# Designing a nanobody against a YhcH/YjgK/YiaL family protein

The target is a YhcH/YjgK/YiaL family protein: MIIGNLNALPQAGLPLALRQILSRPECSLAALTAREDGRFQPADSDWYCTIGTAQTQAAEQRHTEYHHQWADIQVILSGKETIHAGTLYSGQPDDEQRKPDLFISQQTPQSVTLHLHAGDFAVFLPGEPHQALCAFATPAPVRKAVFKVPRSMLEAP

The starting nanobody, numbered sequentially rather than by an antibody scheme: QVQLQESGGGLVQAGGSLRLSCTASGRTDSIYRMGWFRQAPGKDREFVAAIFIVGRAPDNAGSVKGRFTISRDNAKNTVYLQMNSLKPEDTAVYYCAATTEGFYRDPEDYDYWGQGTQVTVSS

Modelled complex:
Amino acid sequence: MIIGNLNALPQAGLPLALRQILSRPECSLAALTAREDGRFQPADSDWYCTIGTAQTQAAEQRHTEYHHQWADIQVILSGKETIHAGTLYSGQPDDEQRKPDLFISQQTPQSVTLHLHAGDFAVFLPGEPHQALCAFATPAPVRKAVFKVPRSMLEAP
Amino acid sequence: QVQLQESGGGLVQAGGSLRLSCTASGRTDSIYRMGWFRQAPGKDREFVAAIFIVGRAPDNAGSVKGRFTISRDNAKNTVYLQMNSLKPEDTAVYYCAATTEGFYRDPEDYDYWGQGTQVTVSS
């Protein structure tokens, strides 16, 4: 789990592959904020980004998820989001796979709470559980850019 | 399990109006977002509009913004698409879709789909 802000990438201590992605001109906070909603993927990239507005909910209405094949870079474009996250991978063999590479953890995240504002990002590596789209105080819209980065880009030879 | 049933499609002249309905049944308490996609012959399904169950915030594709209005009746588990100022390019099969967690416009983010209802707009 890596936390930072798009206006301060060197301070986040990102793996080189992730820093190269977020350093692209089209991935600046201004560029992402100005972009229309939807998915984009540069022609030669194995990663992609999806932009959309979600609705936050009370934490008890939010599931905890994790991935095996992909890392998430979750960027706040506008609004606020609370994310509860675990530092320990605890996925079970019988956990529900709700979608391809989206697993639902039966355990609540135990150790980390993030309060994210515009420009903030959180990186969840493969296996890291996270309970996203939790409200600060009351449910509200939050606009996000979510990058999906394949595991192979993170694993150096 | 969630089942979706569309109704209200048909033939209409350009400039006319139609109202589509989609009623959800089964485990409807798990639904996060419901909406509409459309598919013209020989094209991919494209996003039309969706609404969050919490907060009721609508999300409309730019091509239909200002002409189509999405709304929900909580008591009936029904989503409505009011289509005004219809154009021949709106001719398509309209599909109701529901998701338990997705908030994007991509079809892959939706878990449940209706059978589709034909909308035909004549010149």
């Amino acid at each position: 789990m890596i936390i930072g802000n798009l206006n301060a990438l060197p301070q986040a201590g990102l793996p080189l592959a992730l820093r190269q992605i977020l350093s692209r001109p089209e991935c600046s906070l201004a560029a992402l904020t100005a972009r229309e909603d939807g998915r984009f993927q540069p022609a030669d990239s194995d990663w992609y980004c999806t932009i959309g507005t979600a609705q936050t909910q009370a934490a008890e209405q939010r599931h905890t998820e994790y991935h095996h094949q992909w890392a998430d870079i979750q960027v706040i474009l506008s609004g606020k989001e609370t994310i509860h996250a675990g530092t320990l991978y605890s996925g079970q063999p019988d956990d529900e796979q709700r979608k391809p590479d989206l697993f639902i953890s039966q355990q609540t995240p135990q150790s980390v709470t993030l309060h994210l504002h515009a420009g903030d990002f959180a990186v969840f590596l493969p296996g890291e559980p996270h309970q996203a789209l939790c409200a600060f105080a009351t449910p509200a819209p939050v606009r996000k850019a979510v990058f999906k980065v394949p595991r192979s880009m993170l694993e150096a030879p | 399990q969630v089942q979706l049933q569309e109704s209200g499609g048909g033939l209409v002249q350009a400039g006319g109006s139609l109202r589509l309905s989609c009623t959800a049944s089964g485990r409807t308490d798990s639904i996060y977002r419901m909406g509409w996609f459309r598919q013209a012959p020989g094209k991919d399904r494209e996003f039309v509009a969706a609404i969050f169950i919490v907060g009721r915030a609508p999300d409309n594709a730019g091509s239909v913004k200002g002409r189509f209005t999405i709304s929900r009746d909580n008591a009936k588990n029904t989503v409505y698409l009011q289509m005004n100022s219809l154009k021949p390019e709106d001719t398509a099969v309209y599909y109701c879709a529901a998701t338990t967690e997705g908030f994007y416009r991509d079809p892959e983010d939706y878990d449940y789909w209706g059978q589709g209802t034909q909308v035909t707009v004549s010149s």

All structures and binding changes here are computed predictions, not measurements.

## The binder's loops along the target's strands

Does binding get better or worse with Tyr32→Thr and Gly55→Leu? Much worse, the prediction says. Tyr32, in CDR1, hydrogen-bonds to the backbone of target Gln55 and lies against Gln57, while Gly55, in CDR2, only grazes target Gln55. Threonine may be too short or leucine too bulky, but the variant has no reliable pose to tell us.

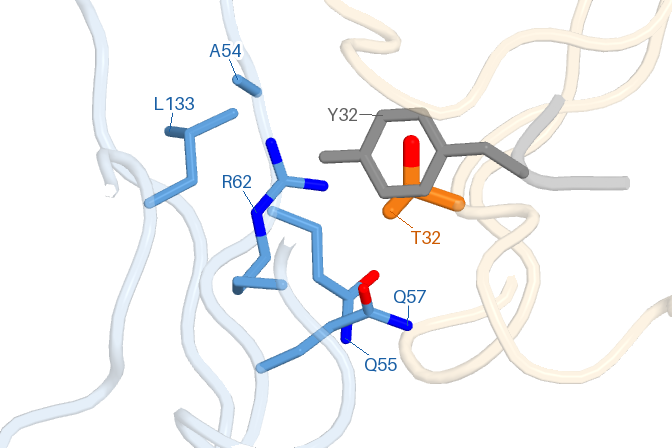
Tyr32→Thr near target Gln55 and Gln57, with the old side chain gray, the new one orange and target residues blue. In every panel, a dashed line is a polar contact in that particular model; the text goes by what most predictions agree on, which may be fewer bonds.

Should Tyr32→Arg, Tyr104→Ser and Asp109→Asn count as a gain in binding? No, they bring a large predicted loss and no dependable pose. Two aromatic rings go at once, including CDR3's Tyr104, which covers target Thr50, Ile51, Gly52 and Val146. Asp109, whose backbone hydrogen-bonds to target Lys99, loses its charge. Any of the three could be responsible.

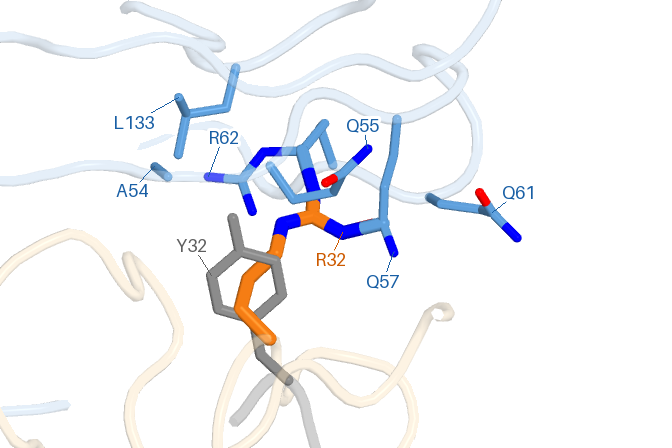
Tyr32→Arg beside target Gln55, Gln57 and Arg62.

Do Phe52→His, Glu101→Asp and Asp111→Glu leave affinity unchanged? No, predicted affinity rises. The shorter Asp101, in CDR3, keeps the hydrogen bond to target His63 and gives up packing against Arg98 and Leu102. In exchange, it gains a salt bridge to target Arg62 and a backbone hydrogen bond to Lys99.

In CDR2, His52 adds a hydrogen bond to the backbone of target Thr53, which phenylalanine's ring cannot make. Glu111 rests against target Lys99 without the old salt bridge, and binder Thr99 now hydrogen-bonds to that lysine. The new polar contacts plausibly explain the gain, though the credit is shared. This variant becomes the template, the design that later trials build on and are compared with.

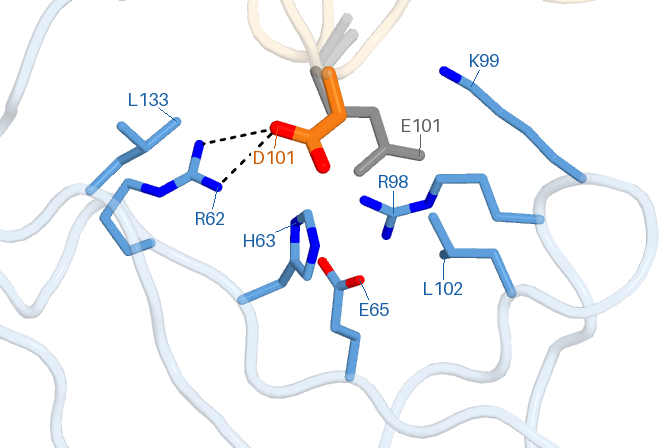
Glu101→Asp among target Arg62, His63, Glu65 and Lys99.

Which way does binding move with Gly55→Asn? Sharply down in the prediction, with no trustworthy pose. The glycine hardly meets the target, so lost contacts explain little. Both leucine and asparagine have now fared badly here, suggesting that CDR2 needs glycine's small size or backbone freedom.

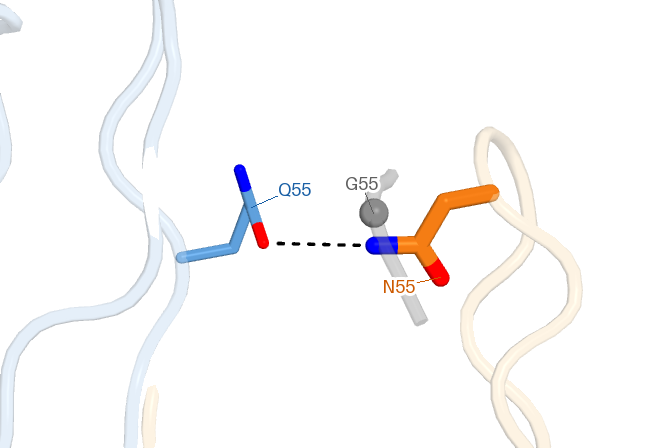
Gly55→Asn next to target Gln55.

## CDR3 and the target's charged loops

Is the variant with Thr99→Ala, Asp101→His and Phe103→Ile a stronger binder? No, it is predicted to be far weaker. Ala99 cannot hydrogen-bond to target Lys99. His101 merely touches target Leu102, abandoning the bonds to Arg62, His63 and Lys99. Ile103 keeps most of phenylalanine's contacts on the target's strands but misses Val146. New bonds from binder Thr100 and Asp109 apparently cannot compensate.

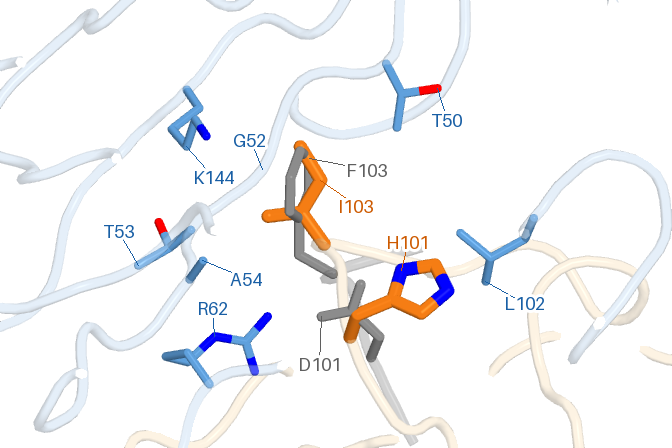
Phe103→Ile and Asp101→His with target Thr50, Gly52, Ala54, Arg62 and Leu102.

Does affinity hold with Arg56→Asp and Glu111→Asp? No, predicted affinity drops. Arg56, in CDR2, has no steady contact, and its replacement only brushes target Gln55. The shorter Asp111 barely reaches target Lys99, and Asp101 loses its backbone bond to that lysine. A looser hold on Lys99 may be the cause, though the charge reversal at 56 could also matter.

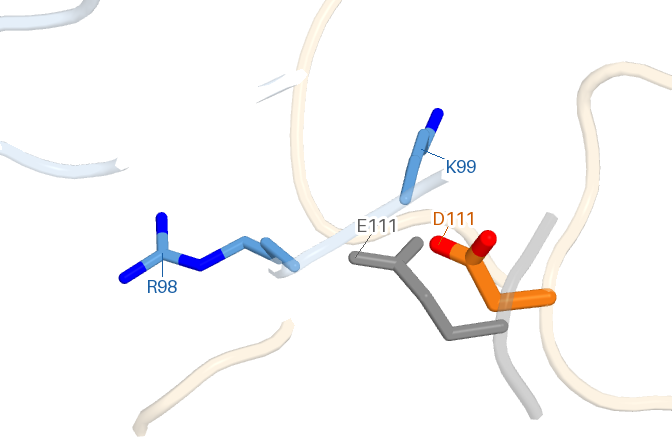
Glu111→Asp beside target Arg98 and Lys99.

## CDR2 and CDR3 across the interface

Do Val54→Thr and Asp106→Glu help or hurt binding? They most likely help. Thr54 only skims target Gln55, whereas valine lay against both Gln55 and Gln57. Glu106 touches target Arg39 but lacks aspartate's salt bridge. Nearby, binder His52 trades its contacts with target Thr53 and Ala54 for Gln57, and Arg56 settles against target Gln55. These contacts do not clearly explain the gain. The pair joins the template.

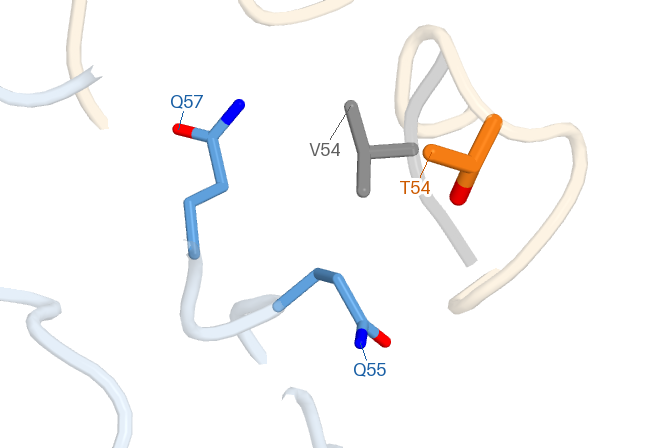
Val54→Thr near target Gln55 and Gln57.

Should we expect a gain from Tyr32→Arg, Tyr104→Phe and Asp109→Gly? No, modelled binding falls steeply and the pose becomes uncertain. Phe104 keeps a ring where tyrosine meets target Thr50, and Gly109 may loosen the backbone that bonds to target Lys99. Arg32 removes the ring lying on target Gln57 and Leu133. Every variant without Tyr32 has done poorly, but always with other substitutions present.

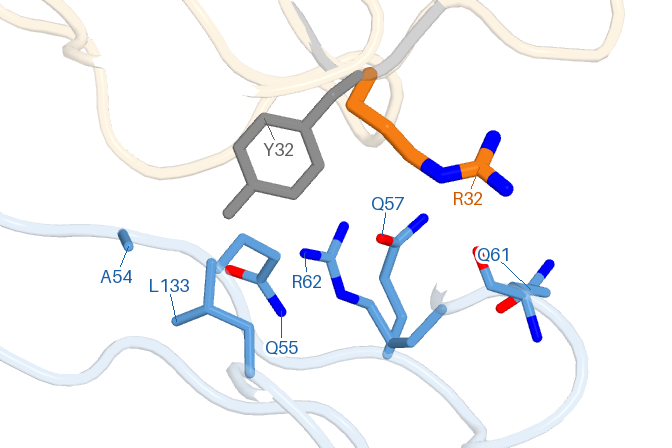
Tyr32→Arg, laid onto the template's pose, near target Gln55, Gln57 and Leu133.

Does Phe103→Tyr preserve affinity? No, predicted affinity drops heavily. Phe103 spreads over target Thr50, Ile51, Gly52, Ala54, Lys144 and Val146. Tyrosine keeps only Gly52 and Ala54 of these, moving toward Thr53 and Leu133. Binder Asp101 swaps its salt bridge from target Arg62 to Lys99, and Arg105 loses its bond to the backbone of target Asp37. The added hydroxyl probably fits this patch poorly, displacing the ring and its loop.

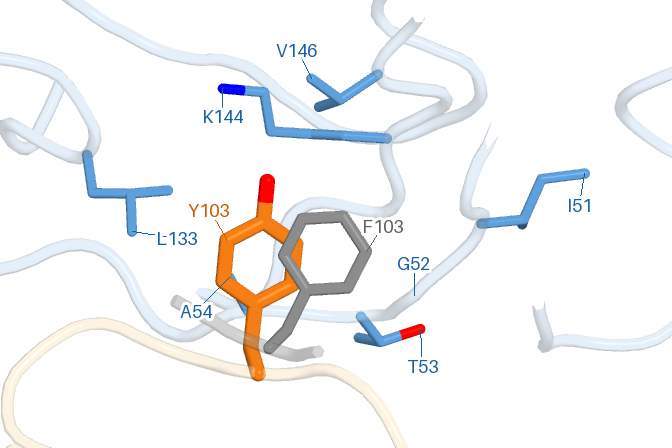
Phe103→Tyr among target Ile51, Gly52, Ala54, Leu133 and Val146.

Is binding stronger or weaker with Asp101→Asn? Far weaker, most likely, and no convincing pose emerges. Asparagine is nearly the same size but neutral, so it cannot form the salt bridge with target Arg62. The negative charge seems to be worth its place even with target Glu65 close by.

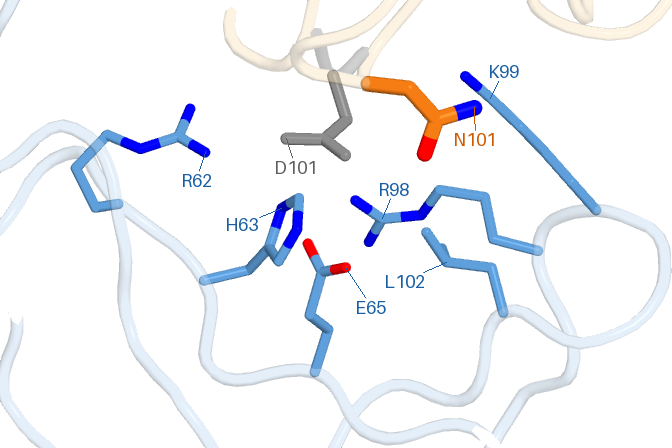
Asp101→Asn, laid onto the template's pose, among target Arg62, His63, Glu65 and Lys99.

Do Asp109→Pro and Glu111→Gln add binding strength? No, the prediction shows a large loss and cannot place the binder with confidence. Proline restricts the backbone where Asp109 bonds to target Lys99, and Glu111 normally lies against target Arg98 and Lys99. Removing two negative charges near these basic residues may hurt as well.

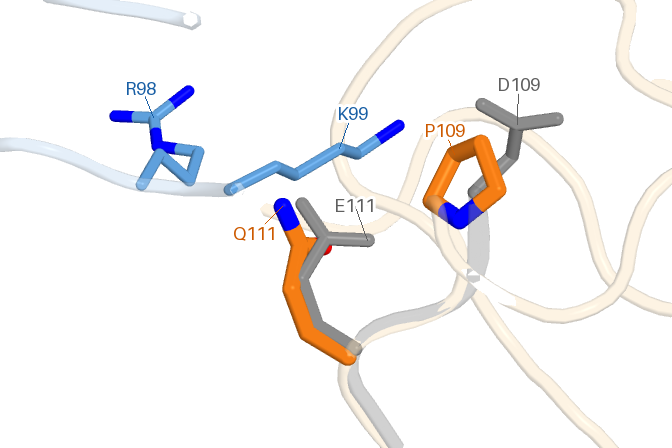
Glu111→Gln and Asp109→Pro, laid onto the template's pose, beside target Arg98 and Lys99.

Does affinity stay intact with Asp101→Ser, Tyr104→His and Arg105→Ser? No, it is predicted to fall a long way, leaving no settled pose. Ser101 has no charge to offer target Arg62, and His104 brings a smaller ring to target Thr50. Ser105 lacks the length of arginine, which lies along target Asp37 and Gly38. Given the result for Asp101→Asn, the lost acid could be enough.

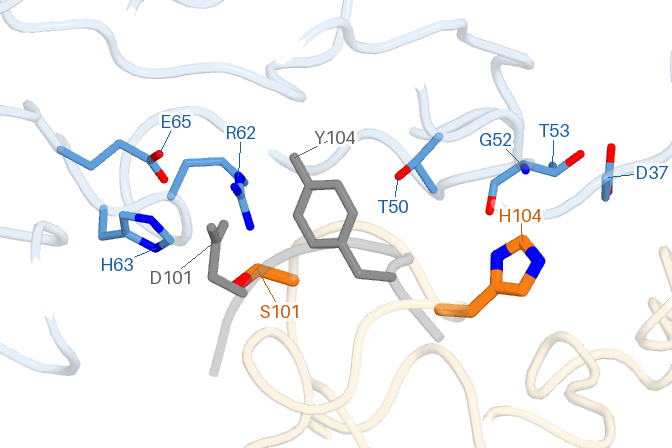
Asp101→Ser and Tyr104→His with target Thr50, Arg62 and His63.

What does Phe103→Asn do to binding? It greatly weakens it in the prediction, with no credible pose. A small polar amide probably cannot cover the strand surface from target Thr50 to Val146. Together with the tyrosine result, this suggests that the patch prefers a large, wholly nonpolar ring.

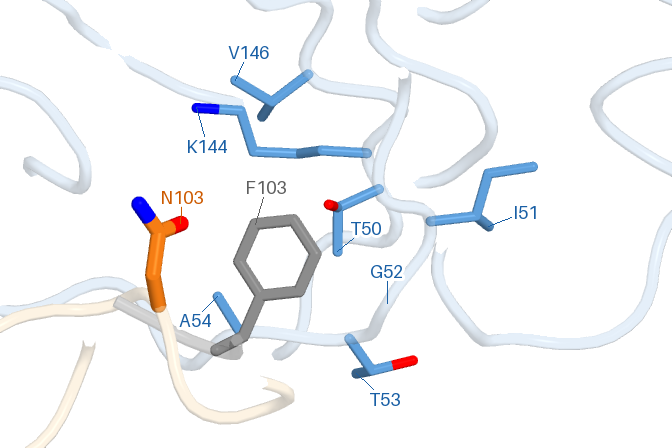
Phe103→Asn facing target Thr50, Ile51, Gly52, Ala54 and Val146.

Is Glu106→Leu a gain-of-binding substitution? No, the predicted loss is large. Glutamate sits against positively charged target Arg39, whereas leucine meets Asp37 and the whole binder shifts. Binder Tyr32 leaves target Gln57, and His52 and Arg56 leave target Gln55. An acid at 106 may help orient the nanobody even without a salt bridge.

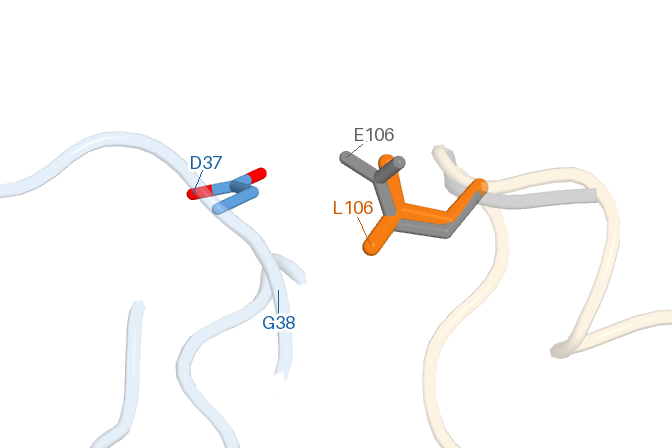
Glu106→Leu near target Asp37 and Gly38, with the old binder laid onto the new pose.

Does Ala57→Val leave affinity where it was? No, predicted affinity increases. Ala57, in CDR2, only just reaches target Thr53, Ala54 and Gln55. Valine fits against Thr53 and Gln55 and extends to target Pro141. Its two extra methyl groups likely fill spare room at the edge of the strand, and it is carried forward.

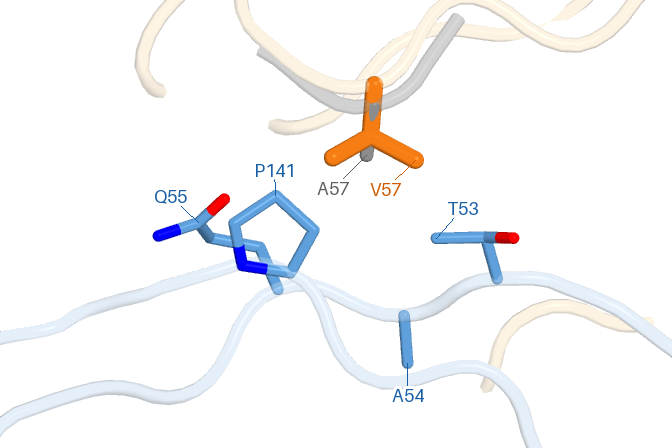
Ala57→Val with target Thr53, Ala54, Gln55 and Pro141.

## What this target wants

The best design carries Phe52→His, Val54→Thr, Ala57→Val, Glu101→Asp, Asp106→Glu and Asp111→Glu. It has a confidently modelled interface and is predicted to bind far better than the start.

Its sequence is: QVQLQESGGGLVQAGGSLRLSCTASGRTDSIYRMGWFRQAPGKDREFVAAIHITGRVPDNAGSVKGRFTISRDNAKNTVYLQMNSLKPEDTAVYYCAATTDGFYREPEDYEYWGQGTQVTVSS

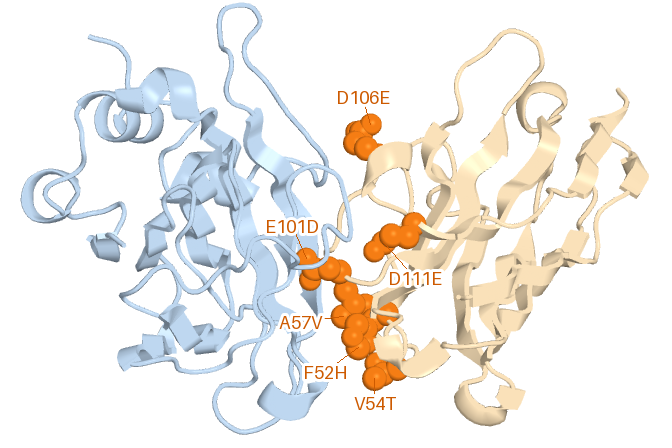
The final complex, with the target pale blue, the binder pale orange and side chains that differ from the start as orange spheres.

On the target's strands, the predictions favor nonpolar packing: binder Phe103 over the patch around target Ile51, Gly52 and Val146, and binder Val57 against target Thr53 and Pro141. They also favor keeping Tyr32 at target Gln55 and Tyr104 at target Thr50, although neither was changed alone.

At the target's basic loops, they favor acids. The clearest case is binder Asp101, paired with target Arg62. Binder Glu106 and Glu108 face target Arg39, the latter through a salt bridge, while Asp109 and Glu111 join Thr99 around target Lys99.

The predictions argue against a side chain at binder Gly55, a polar group at 103, a neutral residue at 101 and a hydrophobic one at 106. Even one added hydroxyl or one lost charge can undo much of the modelled binding.